Researcher: The target is an Imm-5-like domain-containing protein from Mycoplasmatota.

Target sequence: MDKLTFLLPEEISLLTKDEVIHRLIRFLSMSPCCLDEGIKDALKILVNYLEENITVFHARKRAFQIHQEAREETDPYKKMIKRACGHIVSTIHVKTHALRAIDYLNKALRLKEGNLHD

Starting binder: SRRELARDFIEIATLFVQDPLEDDEDAVMMRREKPEFLREGAAEIGLPREDVEIVIEGPEDNPELRRLFLERFEALLEALEDEDEDEDEDEDED

Folding the sequences together gives this model.
């Protein structure tokens, strides 16, 4: 199982916000992470934003709500996934959230692998 | 729509006023982004910058700040409706 590396910090200054959003949609849709319903829902919000079906303000409200849900989540794996989802949606406002989303997804993957290997 | 856009902005601005101040990494990041988000949104809907600065600096639960926002927001909506009376975009029939 490999870390998600489809977007690097040195690349992000060279990409527009919309290009970062497209990359999130493309690579996460092909990842096992997309089996999670929260990830699917976050990606749908990104698509809706690109299609101009929702405002950036609406997307930020959703990200805020997801953050609150993650705060209340007690399962460490599910908590990391929810935090990633909040950052996926927040990319609509500030593109560097995509890097935080990838970090949280990688933490979630390590939690699953750590449980299996120990 | 302008009305939809303004409504969305007021809703998220209210959430920022009510935001519980947590120590976690995400809460810190969101608080750091609050000033820029509110300033950009206010500019987009034509709300004066001075009005939004009160919200940016306001504590978590400030009913007077909310009342000020609603008063200024209603005035902005009335000005927009005077220019743009063709459509009601508050609800879709579908």
């Amino acid at each position: 199982m490999d870390k998600l590396t489809f977007l690097l910090p040195e690349e992000i200054s060279l990409l527009t916000k919309d290009e970062v959003i497209h990359r999130l949609i493309r690579f996460l849709s092909m990842s096992p992470c997309c089996l999670d319903e929260g990830i699917k829902d976050a990606l749908k919000i990104l698509v809706n934003y690109l299609e101009e079906n929702i405002t950036v303000f609406h997307a930020r409200k959703r990200a805020f709500q997801i953050h609150q849900e993650a705060r209340e989540e007690t399962d460490p794996y599910k908590k990391m996934i929810k935090r990633a989802c909040g950052h996926i949606v927040s990319t609509i406002h500030v593109k560097t959230h995509a890097l935080r989303a990838i970090d949280y997804l990688n933490k979630a993957l390590r939690l699953k692998e750590g449980n299996l290997h120990d | 729509s302008r009305r939809e856009l303004a409504r969305d902005f007021i809703e998220i601005a209210t959430l920022f006023v009510q935001d519980p101040l947590e120590d976690d990494e995400d809460a810190v990041m969101m608080r750091r982004e609050k000033p820029e988000f509110l300033r950009e949104g206010a500019a987009e809907i034509g709300l004066p910058r001075e009005d939004v600065e009160i919200v940016i600096e306001g504590p978590e639960d400030n009913p007077e700040l909310r009342r000020l926002f609603l008063e200024r927001f209603e005035a902005l909506l009335e000005a927009l409706e005077d220019e743009d009376e063709d459509e009601d975009e508050d609800e879709d029939e579908d």

Modeller: All structures and binding outcomes here are computed from modelled interfaces, not measured.

Researcher: The first round makes L15M and F37Y in the binder. L15 rests against the target's K61 and F64, and F37 against its F57, R60 and H93. What happens?

Modeller: The pair underperforms the start in silico. No reliable pose emerges, so contacts cannot explain why.

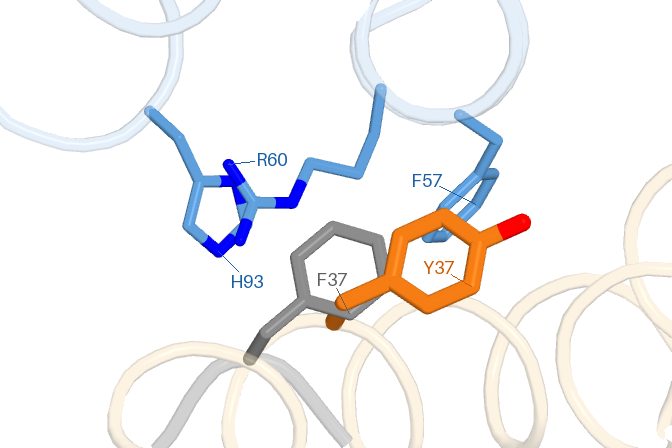
F37Y near target F57, R60 and H93, with the old side chain gray, the new orange and target residues blue. Each close-up shows one of several predicted models, with close polar atoms joined by dashes; the discussion ignores those that don't recur across predictions.

Researcher: Back on the starting binder, what about I12V and L76Q? I12 meets target R60, K61 and F64; L76 has no lasting contact.

Modeller: Predicted affinity holds level, so neither is kept. The shorter V12 loses F64, apparently at little cost, and Q76 stays off the interface.

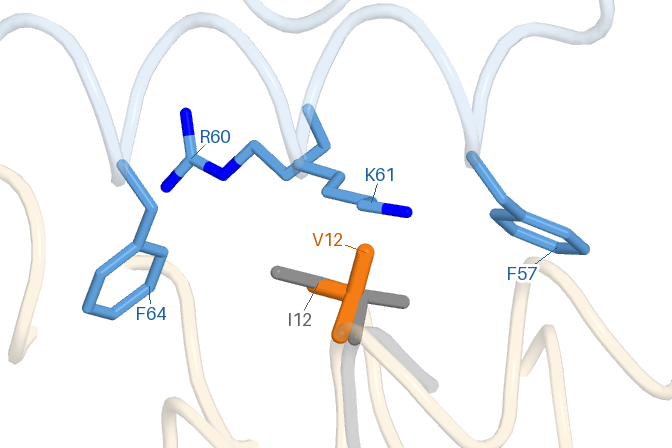
I12V beside target F57, R60, K61 and F64.

Researcher: Suppose L15M and F37Y return with P35A, at a helix 2 position that makes no stable target contact?

Modeller: Predicted affinity rises sharply, making this the best design so far. M15 lies against target F64, Q65 and Q68. Y37 packs with F57, R60 and F64 and hydrogen-bonds to F57's backbone. A35 stays off the target, yet alone distinguishes this from round one. Removing proline probably steadies the helix, letting the other residues settle.

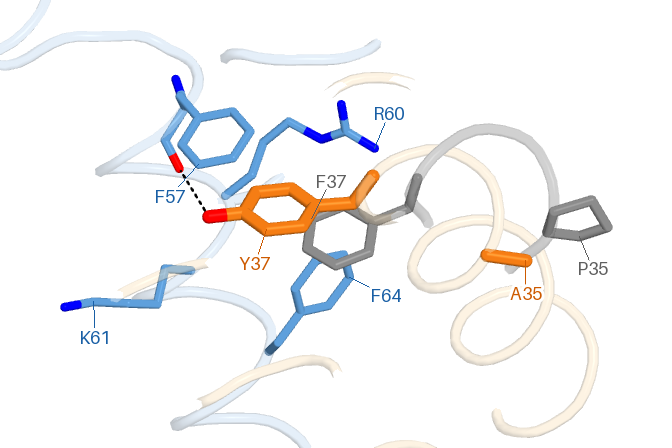
F37Y and P35A with target F57, R60, K61 and F64, the old binder overlaid on the new pose.

Researcher: Keeping those three, what do D26N and M30S do? Binder D26 hydrogen-bonds to target H87 and forms a salt bridge with R100, while M30 contacts F64 and H67.

Modeller: The model finds this far less likely to bind and cannot place it confidently. Losing the charge, the nonpolar packing or both could be responsible.

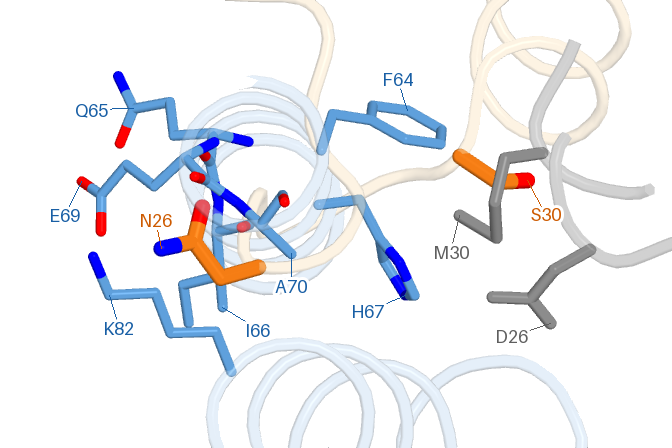
D26N and M30S overlaid on the earlier pose, near target F64, H67 and neighbours.

Researcher: And D26N with K34A? Binder K34 leans on target F64, close to the similarly charged R71.

Modeller: Predicted affinity again falls steeply, with no dependable pose. The shared D26N suggests that the negative charge facing R100 matters, though it never appears alone.

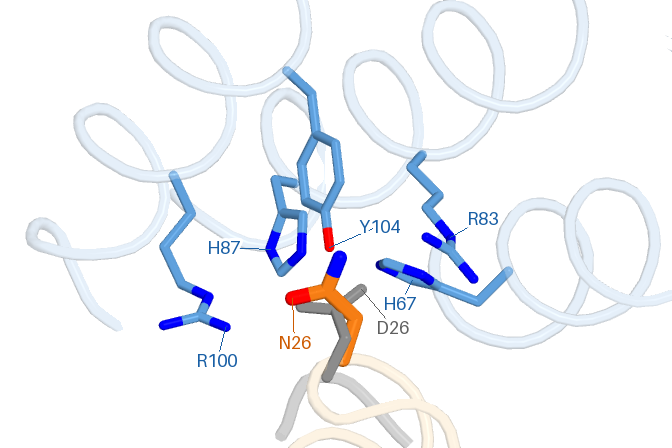
D26N overlaid on the earlier pose, among target H67, R83, H87, R100 and Y104.

Researcher: Next come M29V and E40D. Binder M29 lies along target R100, and E40 pairs with R60.

Modeller: They perform about as well in silico and are not adopted. V29 only grazes H97 and R100, while D40 keeps the salt bridge and adds F57. Both positions seem to tolerate shortening.

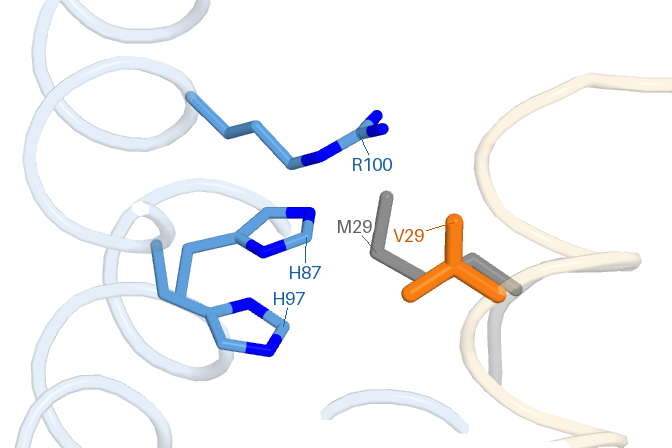
M29V near target H87, H97 and R100.

Researcher: What about E22D and A27S? The binder's loop residue E22 brushes target R71, and A27 has no regular partner.

Modeller: Predicted affinity is essentially unchanged, so the best design so far stands. D22 still skims R71 and S27 finds no partner, as might be expected of mild changes at the rim.

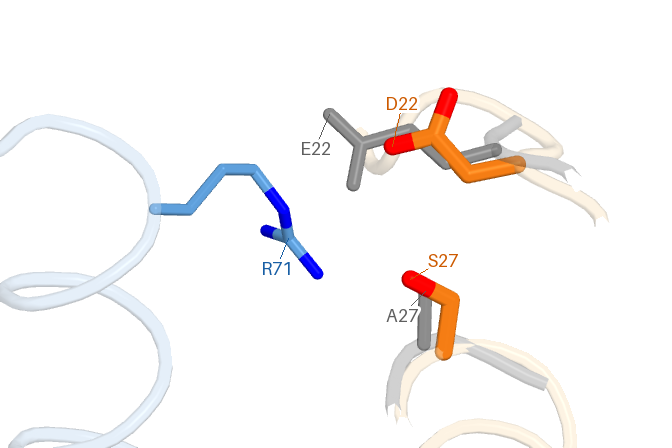
E22D and A27S with target R71.

Researcher: How do A27I and Y37R fare? Binder A27 is off the interface, whereas Y37 holds that backbone hydrogen bond and touches target F57, R60 and F64.

Modeller: They underperform heavily in silico, leaving the pose uncertain. Arginine would trade an aromatic ring for a positive charge near R60, a plausible cause, although I27 may contribute.

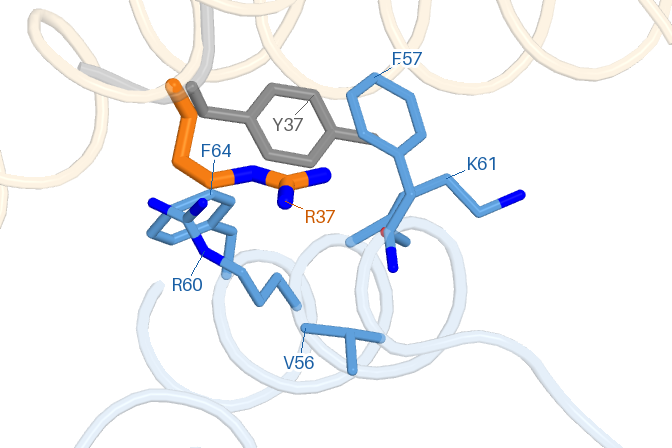
Y37R overlaid on the earlier pose, by target V56, F57, R60, K61 and F64.

Researcher: Then I10E, E11A and Y37F? Binder I10 has no steady contact, E11 engages target K61 and Q65, and Y37 bonds to F57's backbone.

Modeller: By the model, this is less likely to bind. F37 keeps the packing without the hydrogen bond, and neither E10 nor A11 engages the target. The lost polar links probably matter, but their shares cannot be separated.

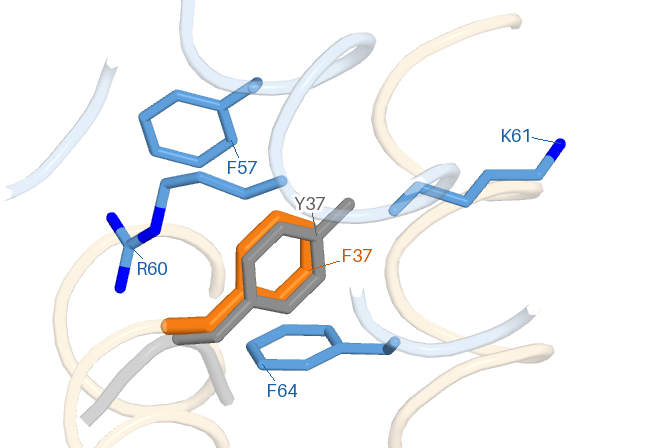
Y37F against target F57, R60, K61 and F64.

Researcher: What follows from D8E and M29Q? Binder D8 touches target F57 and forms a salt bridge with K61; M29 rests on R100.

Modeller: Predicted affinity falls. E8 keeps the bridge and hydrogen-bonds to H58, and Q29 bonds to H97 and R100. However, binder E25 loses its R100 bridge, D26 its packing with H87, and M30 its contact with F64. The new bonds may come at the expense of helix 2's fit.

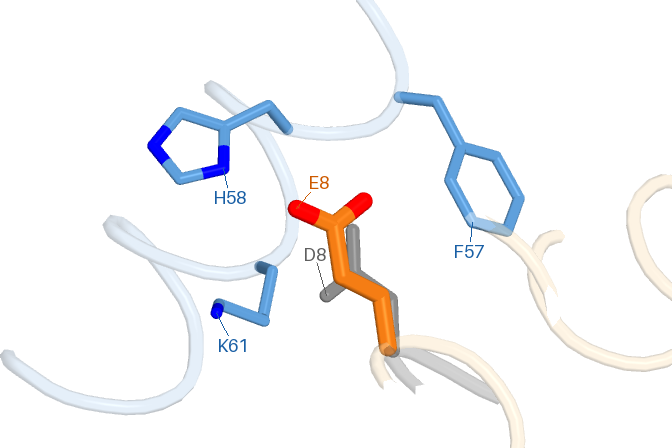
D8E beside target F57, H58 and K61.

Researcher: Consider L5M and A79E. Binder L5 touches target F57, while A79, in helix 4, lacks a steady contact.

Modeller: This outperforms the best design so far in silico and replaces it. M5 still meets F57, E79 stays off the target, and binder D8 gains a hydrogen bond to H58. Flexible methionine may let helix 1 settle, though either change could be responsible.

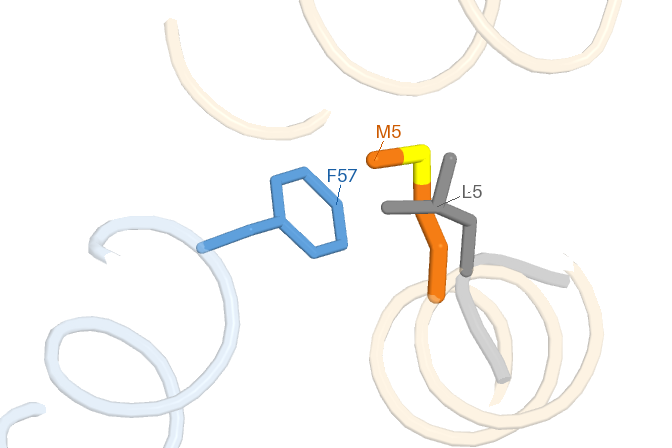
L5M next to target F57.

Researcher: From there, what of M5F, D8W and M15I? Binder M5 contacts target F57, D8 bonds to H58 and K61, and M15 spans F64, Q65 and Q68.

Modeller: There is a large fall in predicted affinity. F5 and W8 still pack, but D8's hydrogen bond and salt bridge disappear, and I15 scarcely reaches Q68. Bulk seems a poor substitute for charge pairing and methionine's reach.

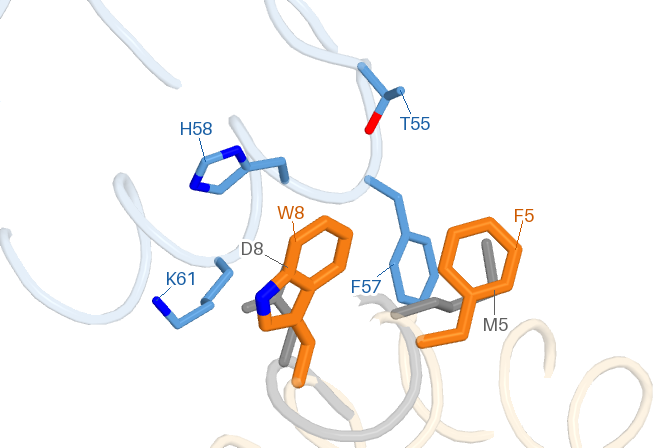
D8W and M5F with target T55, F57, H58 and K61.

Researcher: And I12Q, D26Y and E33H? Binder I12 sits against target K61 and F64, D26 bonds to H87, Y104 and R100, and E33 links to R60 and H97 while touching F64.

Modeller: Binding becomes far less likely by the model, with no trustworthy pose. Two acids leave a basic surface and a nonpolar contact turns polar; any of these could hurt.

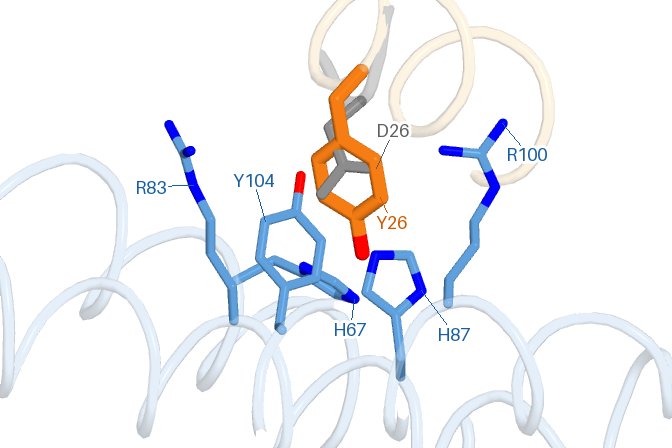
D26Y overlaid on the earlier pose, among target H67, R83, H87, R100 and Y104.

Researcher: How about D8R, E11I and E25K? Binder D8 and E11 both pair with target K61, and E25 with R100.

Modeller: The variant underperforms by a wide margin in silico and has no convincing placement. It removes three salt-bridging acids and would set positive charges opposite K61 and R100, so repulsion is a reasonable inference.

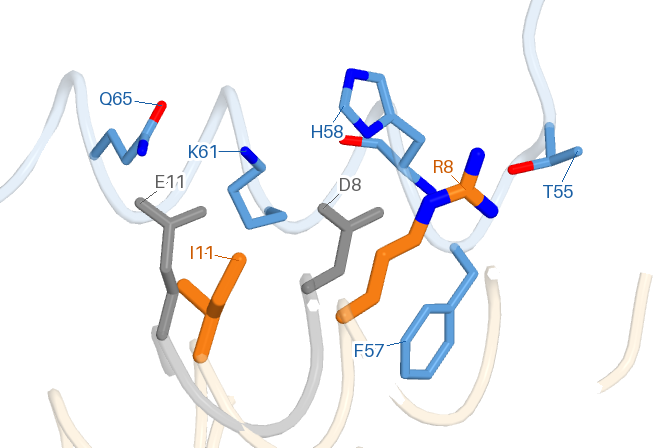
D8R and E11I overlaid on the earlier pose, near target T55, F57, H58, K61 and Q65.

Researcher: What do F9L and E33G bring? Binder F9 contacts target F57; E33 touches F64 and hydrogen-bonds to H97 and, through a backbone link, R60.

Modeller: Predicted affinity falls. L9 still reaches F57, but G33 retains only the R60 link. The missing side chain and glycine's tendency to loosen helices may both count, as may the loss of F9's ring.

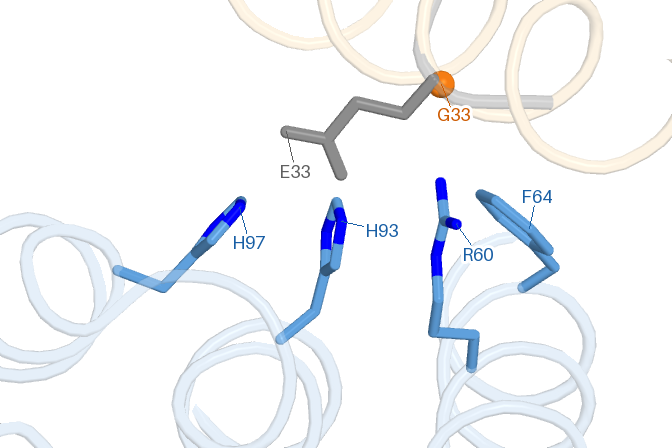
E33G amid target R60, F64, H93 and H97.

Researcher: And D8K, R31Y and Y37F? Binder D8 bonds to target H58 and K61, R31 has no consistent partner, and Y37 bonds to F57's backbone.

Modeller: The model rates this much less likely to bind and yields no firm pose. Lysine facing K61 and the missing tyrosine hydroxyl are both plausible causes, echoing earlier rounds.

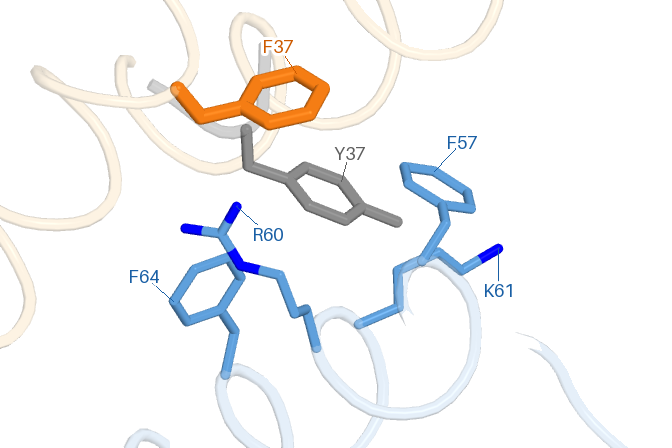
Y37F beside target F57, R60, K61 and F64.

Researcher: Which design is best overall?

Modeller: The one carrying L5M, L15M, P35A, F37Y and A79E, which far outperforms the start in silico and has a confidently predicted interface.

Final sequence: SRREMARDFIEIATMFVQDPLEDDEDAVMMRREKAEYLREGAAEIGLPREDVEIVIEGPEDNPELRRLFLERFEALLEELEDEDEDEDEDEDED

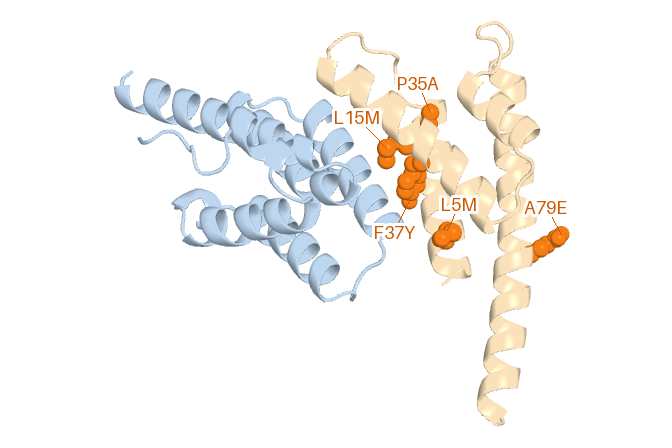
The final complex, target pale blue and binder pale orange, with side chains that differ from the start as orange spheres.

Researcher: What does this target want from a binder?

Modeller: The predictions favor two helices that combine nonpolar packing with acidic side chains. Binder M5, F9, I12, M15, M30 and Y37 cover the target's F57 and F64 patch, with tyrosine adding a backbone hydrogen bond. Acids belong at 8 and 11 facing target K61, at 25 and 26 facing R100, at 33 facing H97, and at 40 facing R60. Positions 12, 22, 29 and 40 accept certain shorter residues, and alanine is preferred over proline at 35. Although most evidence comes from combined changes, the predictions argue against positive charges at 8, 25 or 37, removing the acid at 26, and glycine at 33.